User: The target is an archaeal Roadblock/LAMTOR2 domain-containing protein: MSSNFDYIVQQLQAKNPNVTAVAILTLDGQVMYQTDNWNVVPDAPNLISAWREKQPAILVQGIKYSTLSATDERLVATNVSGMGHIIMATARYRALLMAYVTPQGDTQGSYVDVSRAAAQLGAML

The starting binder is a nanobody: QVQLVESGGGLVQPGRSLRLSCAASGYTLSRGGVAWYRQAPGKQRELVASILPSGGTKYADSVKGRFTISRDNGKNTVYLQMNSLKPEDTAVYYCNVLGSSYWGQGTQVTVSS

The two are predicted to dock like this:
């Protein structure tokens, strides 16, 4: 299971070098996978709530990201001070794939890359 | 436990150079995006330069051509070479693992005649 998560994340990061951290959350707020360069376990329950409620901002590791768009499937948020972006996409409503995108990254292109990775994850769950 | 320690700040005259260092323990800096931010009194913290795990770099427009970010993986250290310093570069400089709560304590850079 974790090696399959590694494969999906490695493909995402190879396609988009500006995706530098990734997590996979259960819909009840548990972390199934996270890259070793962040720890989102304390944030996970609030992240799930923010995604479900389409909250106007989310907090990840103490950094506020203002929501740019939110649907039932995806959430895109950005830090207005240039500290990066968060993209969340559901894996067929079985899990939530969350990615951090550096300030150098293009949010539109990264949105596509993250959405594709979430679809791949959903197909294997 | 992750610690980031900035060093290399100081008081210098306009036109001079400084090299800042950000040394990490408890975290391998090459695994994450690492950035230098700066904060002048009364202003918000702003991104100065960043380096990706892949080695890709980006700079704020105000420092392009004058500042260079680099990484020495053997020393687990990221550097900011600051050339042609100007008074508006005066700030506390912080390093950060991008997207994380891992920050250094900051190092003061003051550019004044």
């Amino acid at each position: 299971m974790s090696s399959n998560f590694d494969y999906i994340v490695q493909q995402l990061q190879a396609k988009n070098p500006n995706v530098t951290a990734v997590a996979i959350l259960t819909l009840d707020g548990q972390v199934m996978y996270q890259t070793d360069n962040w720890n989102v376990v304390p944030d996970a329950p609030n992240l799930i709530s923010a995604w479900r409620e389409k909250q106007p901002a989310i907090l990840v590791q103490g950094i506020k990201y203002s929501t740019l768009s939110a649907t039932d499937e995806r959430l895109v948020a950005t830090n207005v001070s240039g500290m990066g972006h968060i993209i969340m996409a559901t894996a067929r409503y079985r899990a939530l794939l969350m990615a951090y995108v550096t300030p150098q990254g293009d949010t539109q292109g990264s949105y596509v890359d993250v959405s594709r990775a979430a679809a791949q994850l959903g197909a294997m769950l | 436990q992750v610690q980031l320690v900035e060093s290399g700040g100081g008081l210098v005259q306009p036109g001079r150079s400084l090299r800042l260092s950000c040394a990490a323990s408890g975290y391998t800096l090459s695994r994450g995006g690492v950035a230098w931010y700066r904060q002048a009194p009364g202003k918000q913290r702003e991104l100065v330069a960043s380096i990706l795990p892949s080695g890709g770099t980006k700079y704020a427009d105000s420092v392009k051509g004058r500042f260079t970010i680099s990484r020495d993986n053997g020393k687990n250290t990221v550097y900011l070479q600051m050339n042609s310093l100007k008074p508006e570069d005066t700030a506390v400089y912080y390093c950060n693992v991008l997207g994380s709560s891992y920050w250094g304590q900051g190092t003061q850079v003051t550019v004044s005649s």

Where do they meet?

Model: The binder's CDR1 loop meets target Asp36 and Asn37, CDR2 meets target Thr20, Thr102 and Gln104, and CDR3 reaches target Gln61, Tyr100 and Thr102. The framework covers target Met83 and Pro103. Numbering is sequential along each chain, not an antibody scheme. All structures and binding effects here are a model's presumably sensible estimates, not measurements.

User: What happens with G56R/L98M in the binder?

Model: Gly56 grazes target Gln104, while Leu98 rests against target Tyr100 and Thr102. Predicted binding is essentially unchanged, so the start remains the incumbent, the design to beat. Arg56 only brushes target Pro17 and Met98 keeps leucine's partners, which may explain the tie.

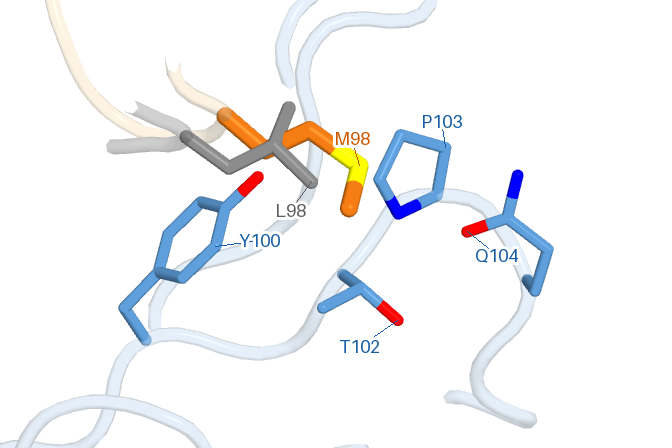
L98M beside target Tyr100 and Thr102, with the old side chain gray, the new one orange and target residues blue. The close-ups each come from a single predicted structure, whose polar contacts are dashed; the text counts only contacts that most of the models share.

User: What about G99I?

Model: Gly99, in CDR3, makes a backbone hydrogen bond to target Gln61. The mutation is predicted to destabilize the complex greatly and is dropped. No reliable pose emerges; perhaps isoleucine is too bulky here.

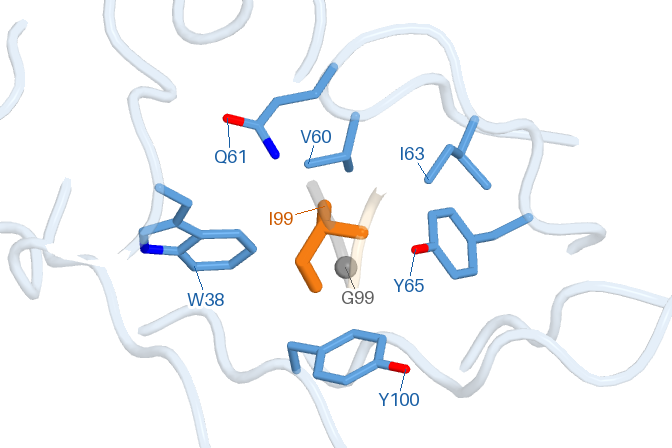
G99I near target Trp38, Gln61 and Tyr100.

User: And Y27F/L98V?

Model: Tyr27, in CDR1, lies against target Asn37, and Leu98 against target Tyr100 and Thr102. The pair gives a far poorer predicted binder, so the incumbent stays. Its placement is uncertain, and the missing hydroxyl cannot be judged separately from the shortened side chain.

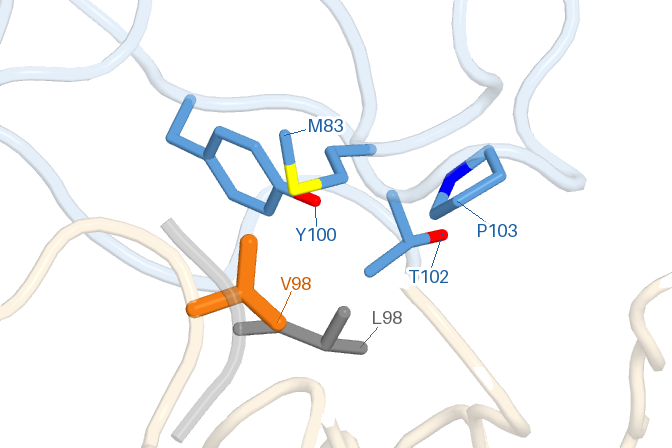
L98V beside target Tyr100 and Thr102.

User: How does G99S fare?

Model: It replaces the glycine whose backbone bonds to target Gln61. Serine is expected to reduce affinity and is not kept. The contacts cannot be read confidently, but even a small side chain may crowd the site or restrict the loop.

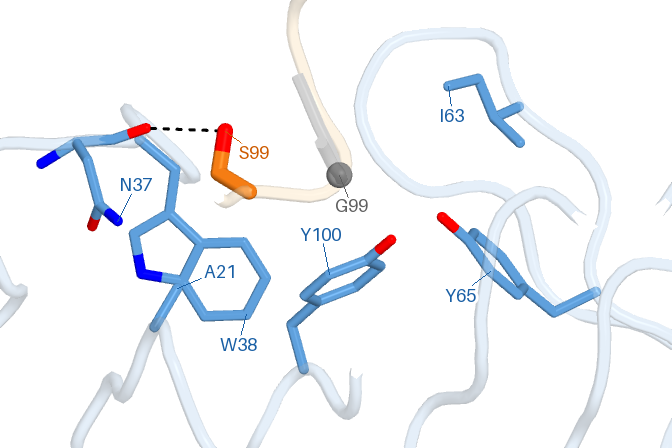
G99S near target Trp38, Tyr65 and Tyr100.

User: What does S54N do?

Model: Ser54, in CDR2, scarcely reaches target Pro17. The modelled interface improves, making this the incumbent. Asn54 settles against that proline, and its longer reach probably helps, although binder Gly99 loses its bond to target Gln61.

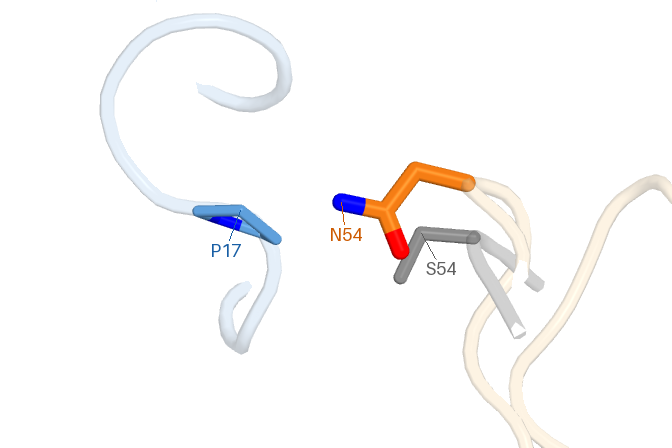
S54N beside target Pro17.

User: And next door, P53I?

Model: Pro53 sits against Thr20, on a target strand. This step brings a large predicted loss and is discarded. There is no dependable pose, but proline's ring may hold CDR2 in a shape that isoleucine cannot maintain.

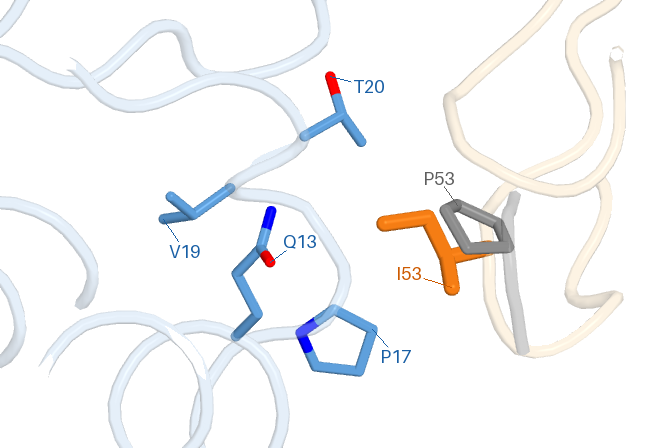
P53I near target Pro17 and Thr20.

User: What about L98D?

Model: Leu98 offers a nonpolar surface to target Tyr100 and Thr102. The mutant is a poorer predicted binder, and the incumbent stands. Asp98 keeps the tyrosine contact and hydrogen-bonds to target Thr20 and Asn37, while binder Tyr37 and Ser101 gain bonds to the backbones of target Gly82 and Gln61. Those bonds may not repay the cost of taking a charge out of water.

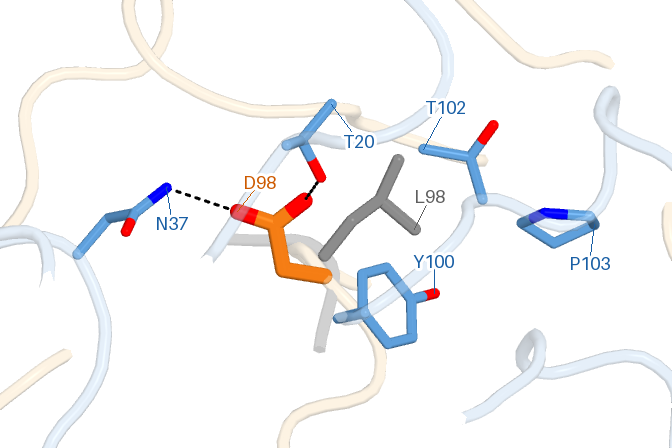
L98D among target Thr20, Asn37 and Tyr100.

User: What follows from G33S?

Model: Gly33, in CDR1, lightly touches target Thr20. The modelled interface deteriorates sharply, so glycine stays. No trustworthy arrangement appears, possibly because there is little room for a side chain.

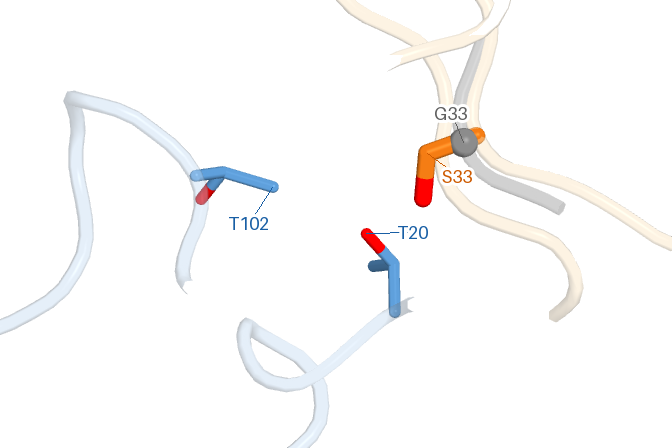
G33S near target Thr20 and Thr102.

User: And G99S, now with Asn54 in the binder?

Model: Gly99 now only skims target Trp38, Gln61, Ile63, Tyr65 and Tyr100. The predicted loss is large, and serine is rejected, again without a reliable pose. Since this incumbent already lacks glycine's backbone bond, its size or flexibility seems to be what matters.

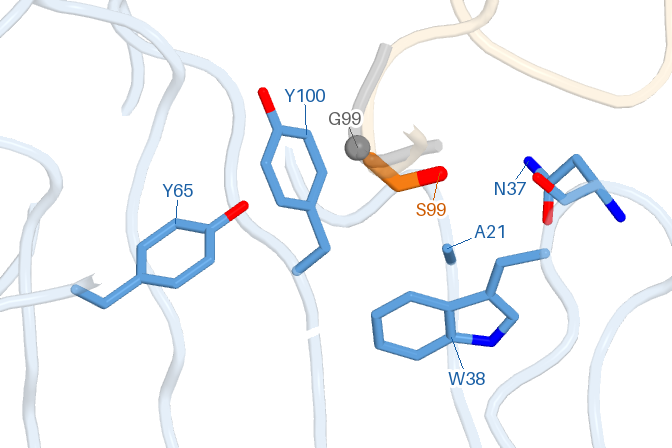
G99S beside target Asn37, Trp38 and Tyr100.

User: How about S50N/K58S?

Model: In CDR2, Ser50 now just brushes target Gln104, while Lys58 leans on it. The pair is expected to enhance affinity and joins the incumbent. Asn50 grazes target Thr102, Pro103 and Gln104, Ser58 retains lysine's contact, and binder Ser100 comes against target Trp38. Neutral polar groups may suit the glutamine's surroundings, but neither mutation can be credited alone.

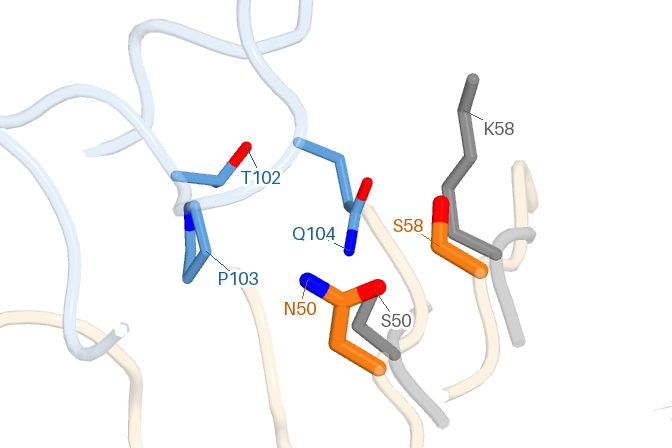
S50N/K58S beside target Thr102, Pro103 and Gln104.

User: What does R31N change?

Model: Arg31, in CDR1, forms a salt bridge with target Asp36. Replacing it is predicted to destabilize the complex severely, so arginine stays. Asn31 hydrogen-bonds to the aspartate, probably a poor substitute for charge pairing. Binder Ser100 also leaves target Trp38, and the backbone bond to target Gln61 shifts from binder Ser101 to Gly99.

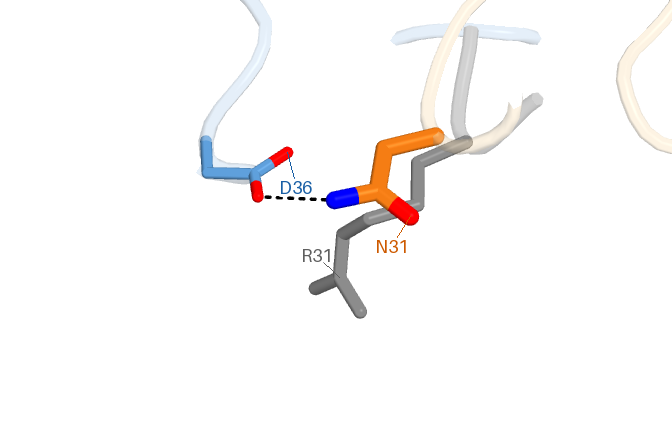
R31N beside target Asp36.

User: And L98Q?

Model: Leu98 still contacts target Tyr100 and Thr102. This is a predicted gain and becomes the incumbent. Gln98 keeps only the tyrosine contact, so the contacts do not explain the improvement.

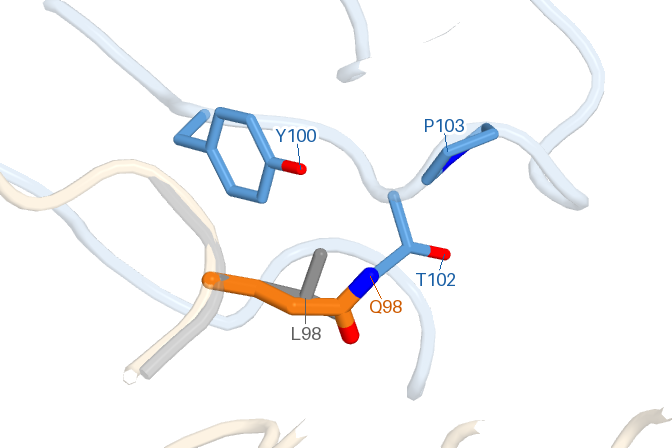
L98Q near target Tyr100, Thr102 and Pro103.

User: What happens with S58N/Q98M?

Model: Ser58 touches target Gln104, and Gln98 touches target Tyr100. Together the mutations are predicted to stabilize the complex, and both carry forward. Asn58 keeps serine's partner, while Met98 spans target Tyr100, Thr102 and Pro103, although binder Leu47 loses that proline. Methionine's flexible, nonpolar chain may fit this patch well, but its effect is not isolated, and its earlier pairing with G56R makes no clear difference.

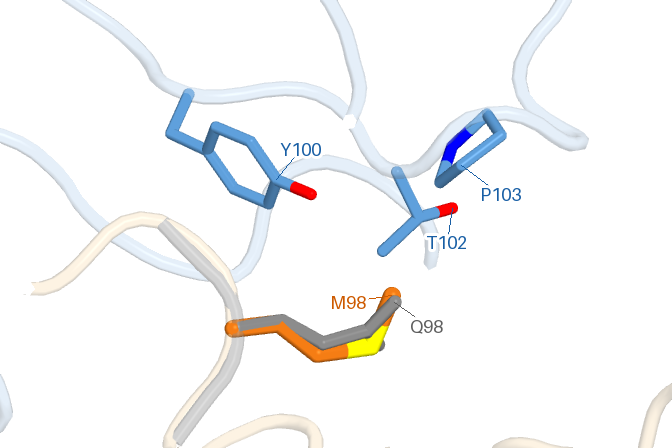
Q98M beside target Tyr100, Thr102 and Pro103.

User: What about G33R?

Model: Gly33 remains in faint contact with target Thr20. Arginine is expected to reduce affinity greatly and is dropped. As with serine, no convincing pose emerges, suggesting that this position needs glycine's small size or backbone freedom.

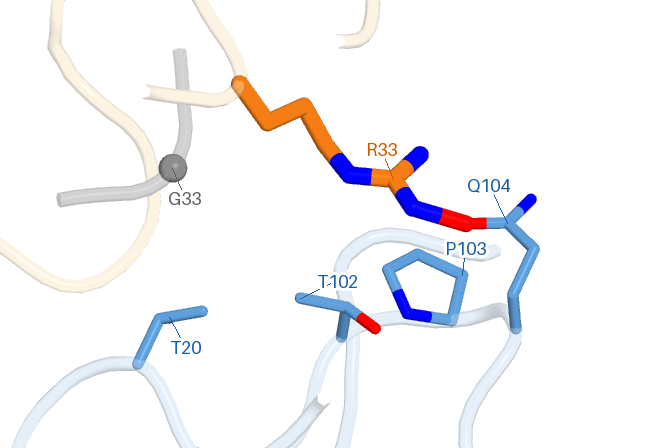
G33R near target Thr20, Thr102 and Gln104.

User: And N50Q/G99P?

Model: Asn50 now hydrogen-bonds to target Gln104, while Gly99 skims target Trp38, Val60, Gln61, Ile63, Tyr65 and Tyr100. The result is a much poorer predicted binder, leaving the incumbent in place. Gln50 bonds to target Asn18 and Thr102 and rests on Gln104. Pro99 presses against target Ala21, Trp38 and Tyr100, with a backbone bond to Gln61. The framework gains contacts too, but binder Tyr27, Val97 and Ser100 lose target Asp36, Asn37 and Trp38, respectively. Loosening the hold on that loop may outweigh the additions, though either mutation could be responsible.

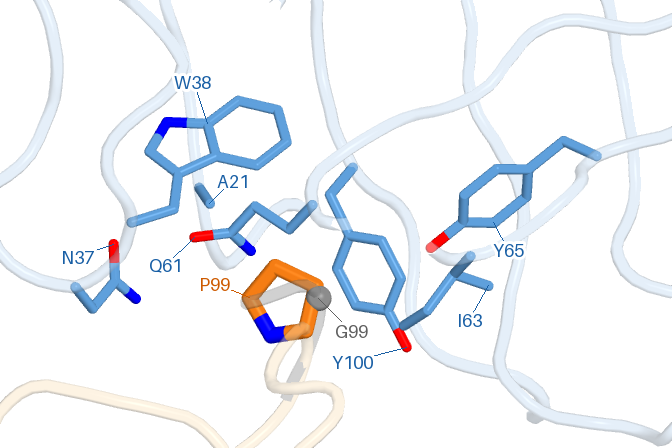
G99P among target Ala21, Trp38, Gln61 and Tyr100.

User: How does L52R/G99V fare?

Model: Leu52, in CDR2, now rests on target Pro17, and Gly99 has its light contacts around target Trp38. The modelled interface deteriorates badly, and neither mutation is kept. The binder adopts a different pose, with Arg52 forming a salt bridge to target Asp36 and Val99 meeting target Ala21, Asn37, Trp38 and Tyr100. These contacts apparently fail to compensate for the rearrangement.

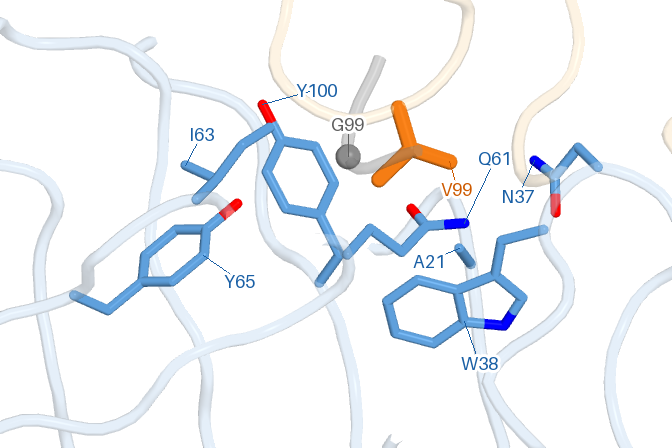
G99V among target Ala21, Asn37, Trp38 and Tyr100.

User: And G99V alone?

Model: The same lightly touching glycine is replaced, with binder Leu52 intact. A large predicted loss follows, so the incumbent holds. There is no reliable pose, and valine alone suffices for the damage, plausibly by crowding or stiffening CDR3.

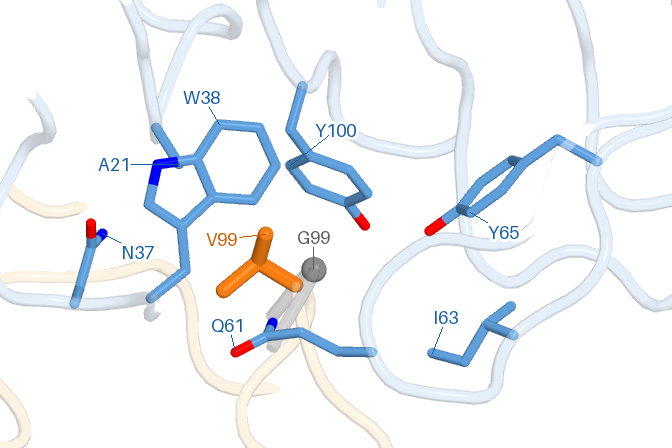
G99V near target Trp38, Tyr65 and Tyr100.

User: What does Y27W do?

Model: Tyr27 lies against target Asp36 and Asn37. Expected affinity stays about level, and tyrosine is retained. Trp27 keeps both contacts and adds a hydrogen bond to the aspartate, suggesting that either aromatic ring can cover this loop.

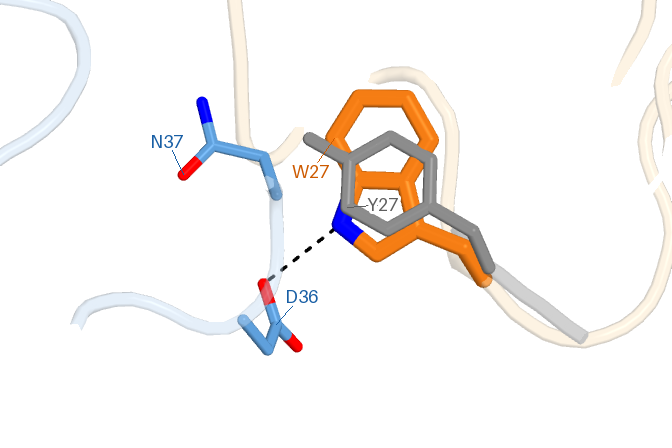
Y27W beside target Asp36 and Asn37.

User: Which design comes out best overall?

Model: It carries S50N/S54N/K58N/L98M relative to the start: QVQLVESGGGLVQPGRSLRLSCAASGYTLSRGGVAWYRQAPGKQRELVANILPNGGTNYADSVKGRFTISRDNGKNTVYLQMNSLKPEDTAVYYCNVMGSSYWGQGTQVTVSS

It is a far better predicted binder than the starting nanobody, and its interface is modelled with confidence.

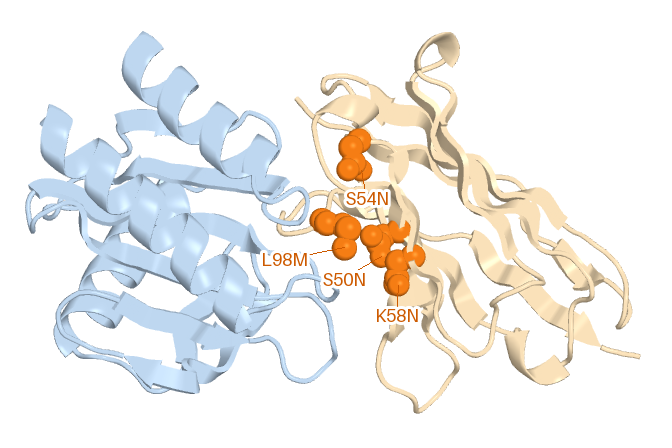
The whole final complex, with the target pale blue, the binder pale orange and the side chains that differ from the start as orange spheres.

User: What does this target want from a binder?

Model: The predictions favor a firm hold on the target loop from Asp36 to Trp38. Binder Arg31 supplies the salt bridge, an aromatic tyrosine or tryptophan fits at position 27, and binder Val97, Ser100 and Tyr102 add packing. Binder Ser101 bonds to target Gln61, while framework Tyr37 and Trp103 cover target Met83.

Against target Tyr100, Thr102 and Pro103, they favor a long, flexible, uncharged side chain at binder position 98: glutamine outperforms leucine, and methionine paired with Asn58 does better still. In CDR2, they favor neutral polar residues at 50 and 58 beside target Gln104, though these are only assessed in combinations. Binder Leu52 and Asn54 sit by target Pro17, and binder Pro53 against target Thr20.

They disfavor replacing binder Gly33 or Gly99, even with serine, exchanging Pro53 for isoleucine, removing the charge at 31, or putting aspartate at 98. Extra hydrogen bonds alone do not ensure a predicted gain, and glycines that hardly touch the target can be among the least replaceable residues.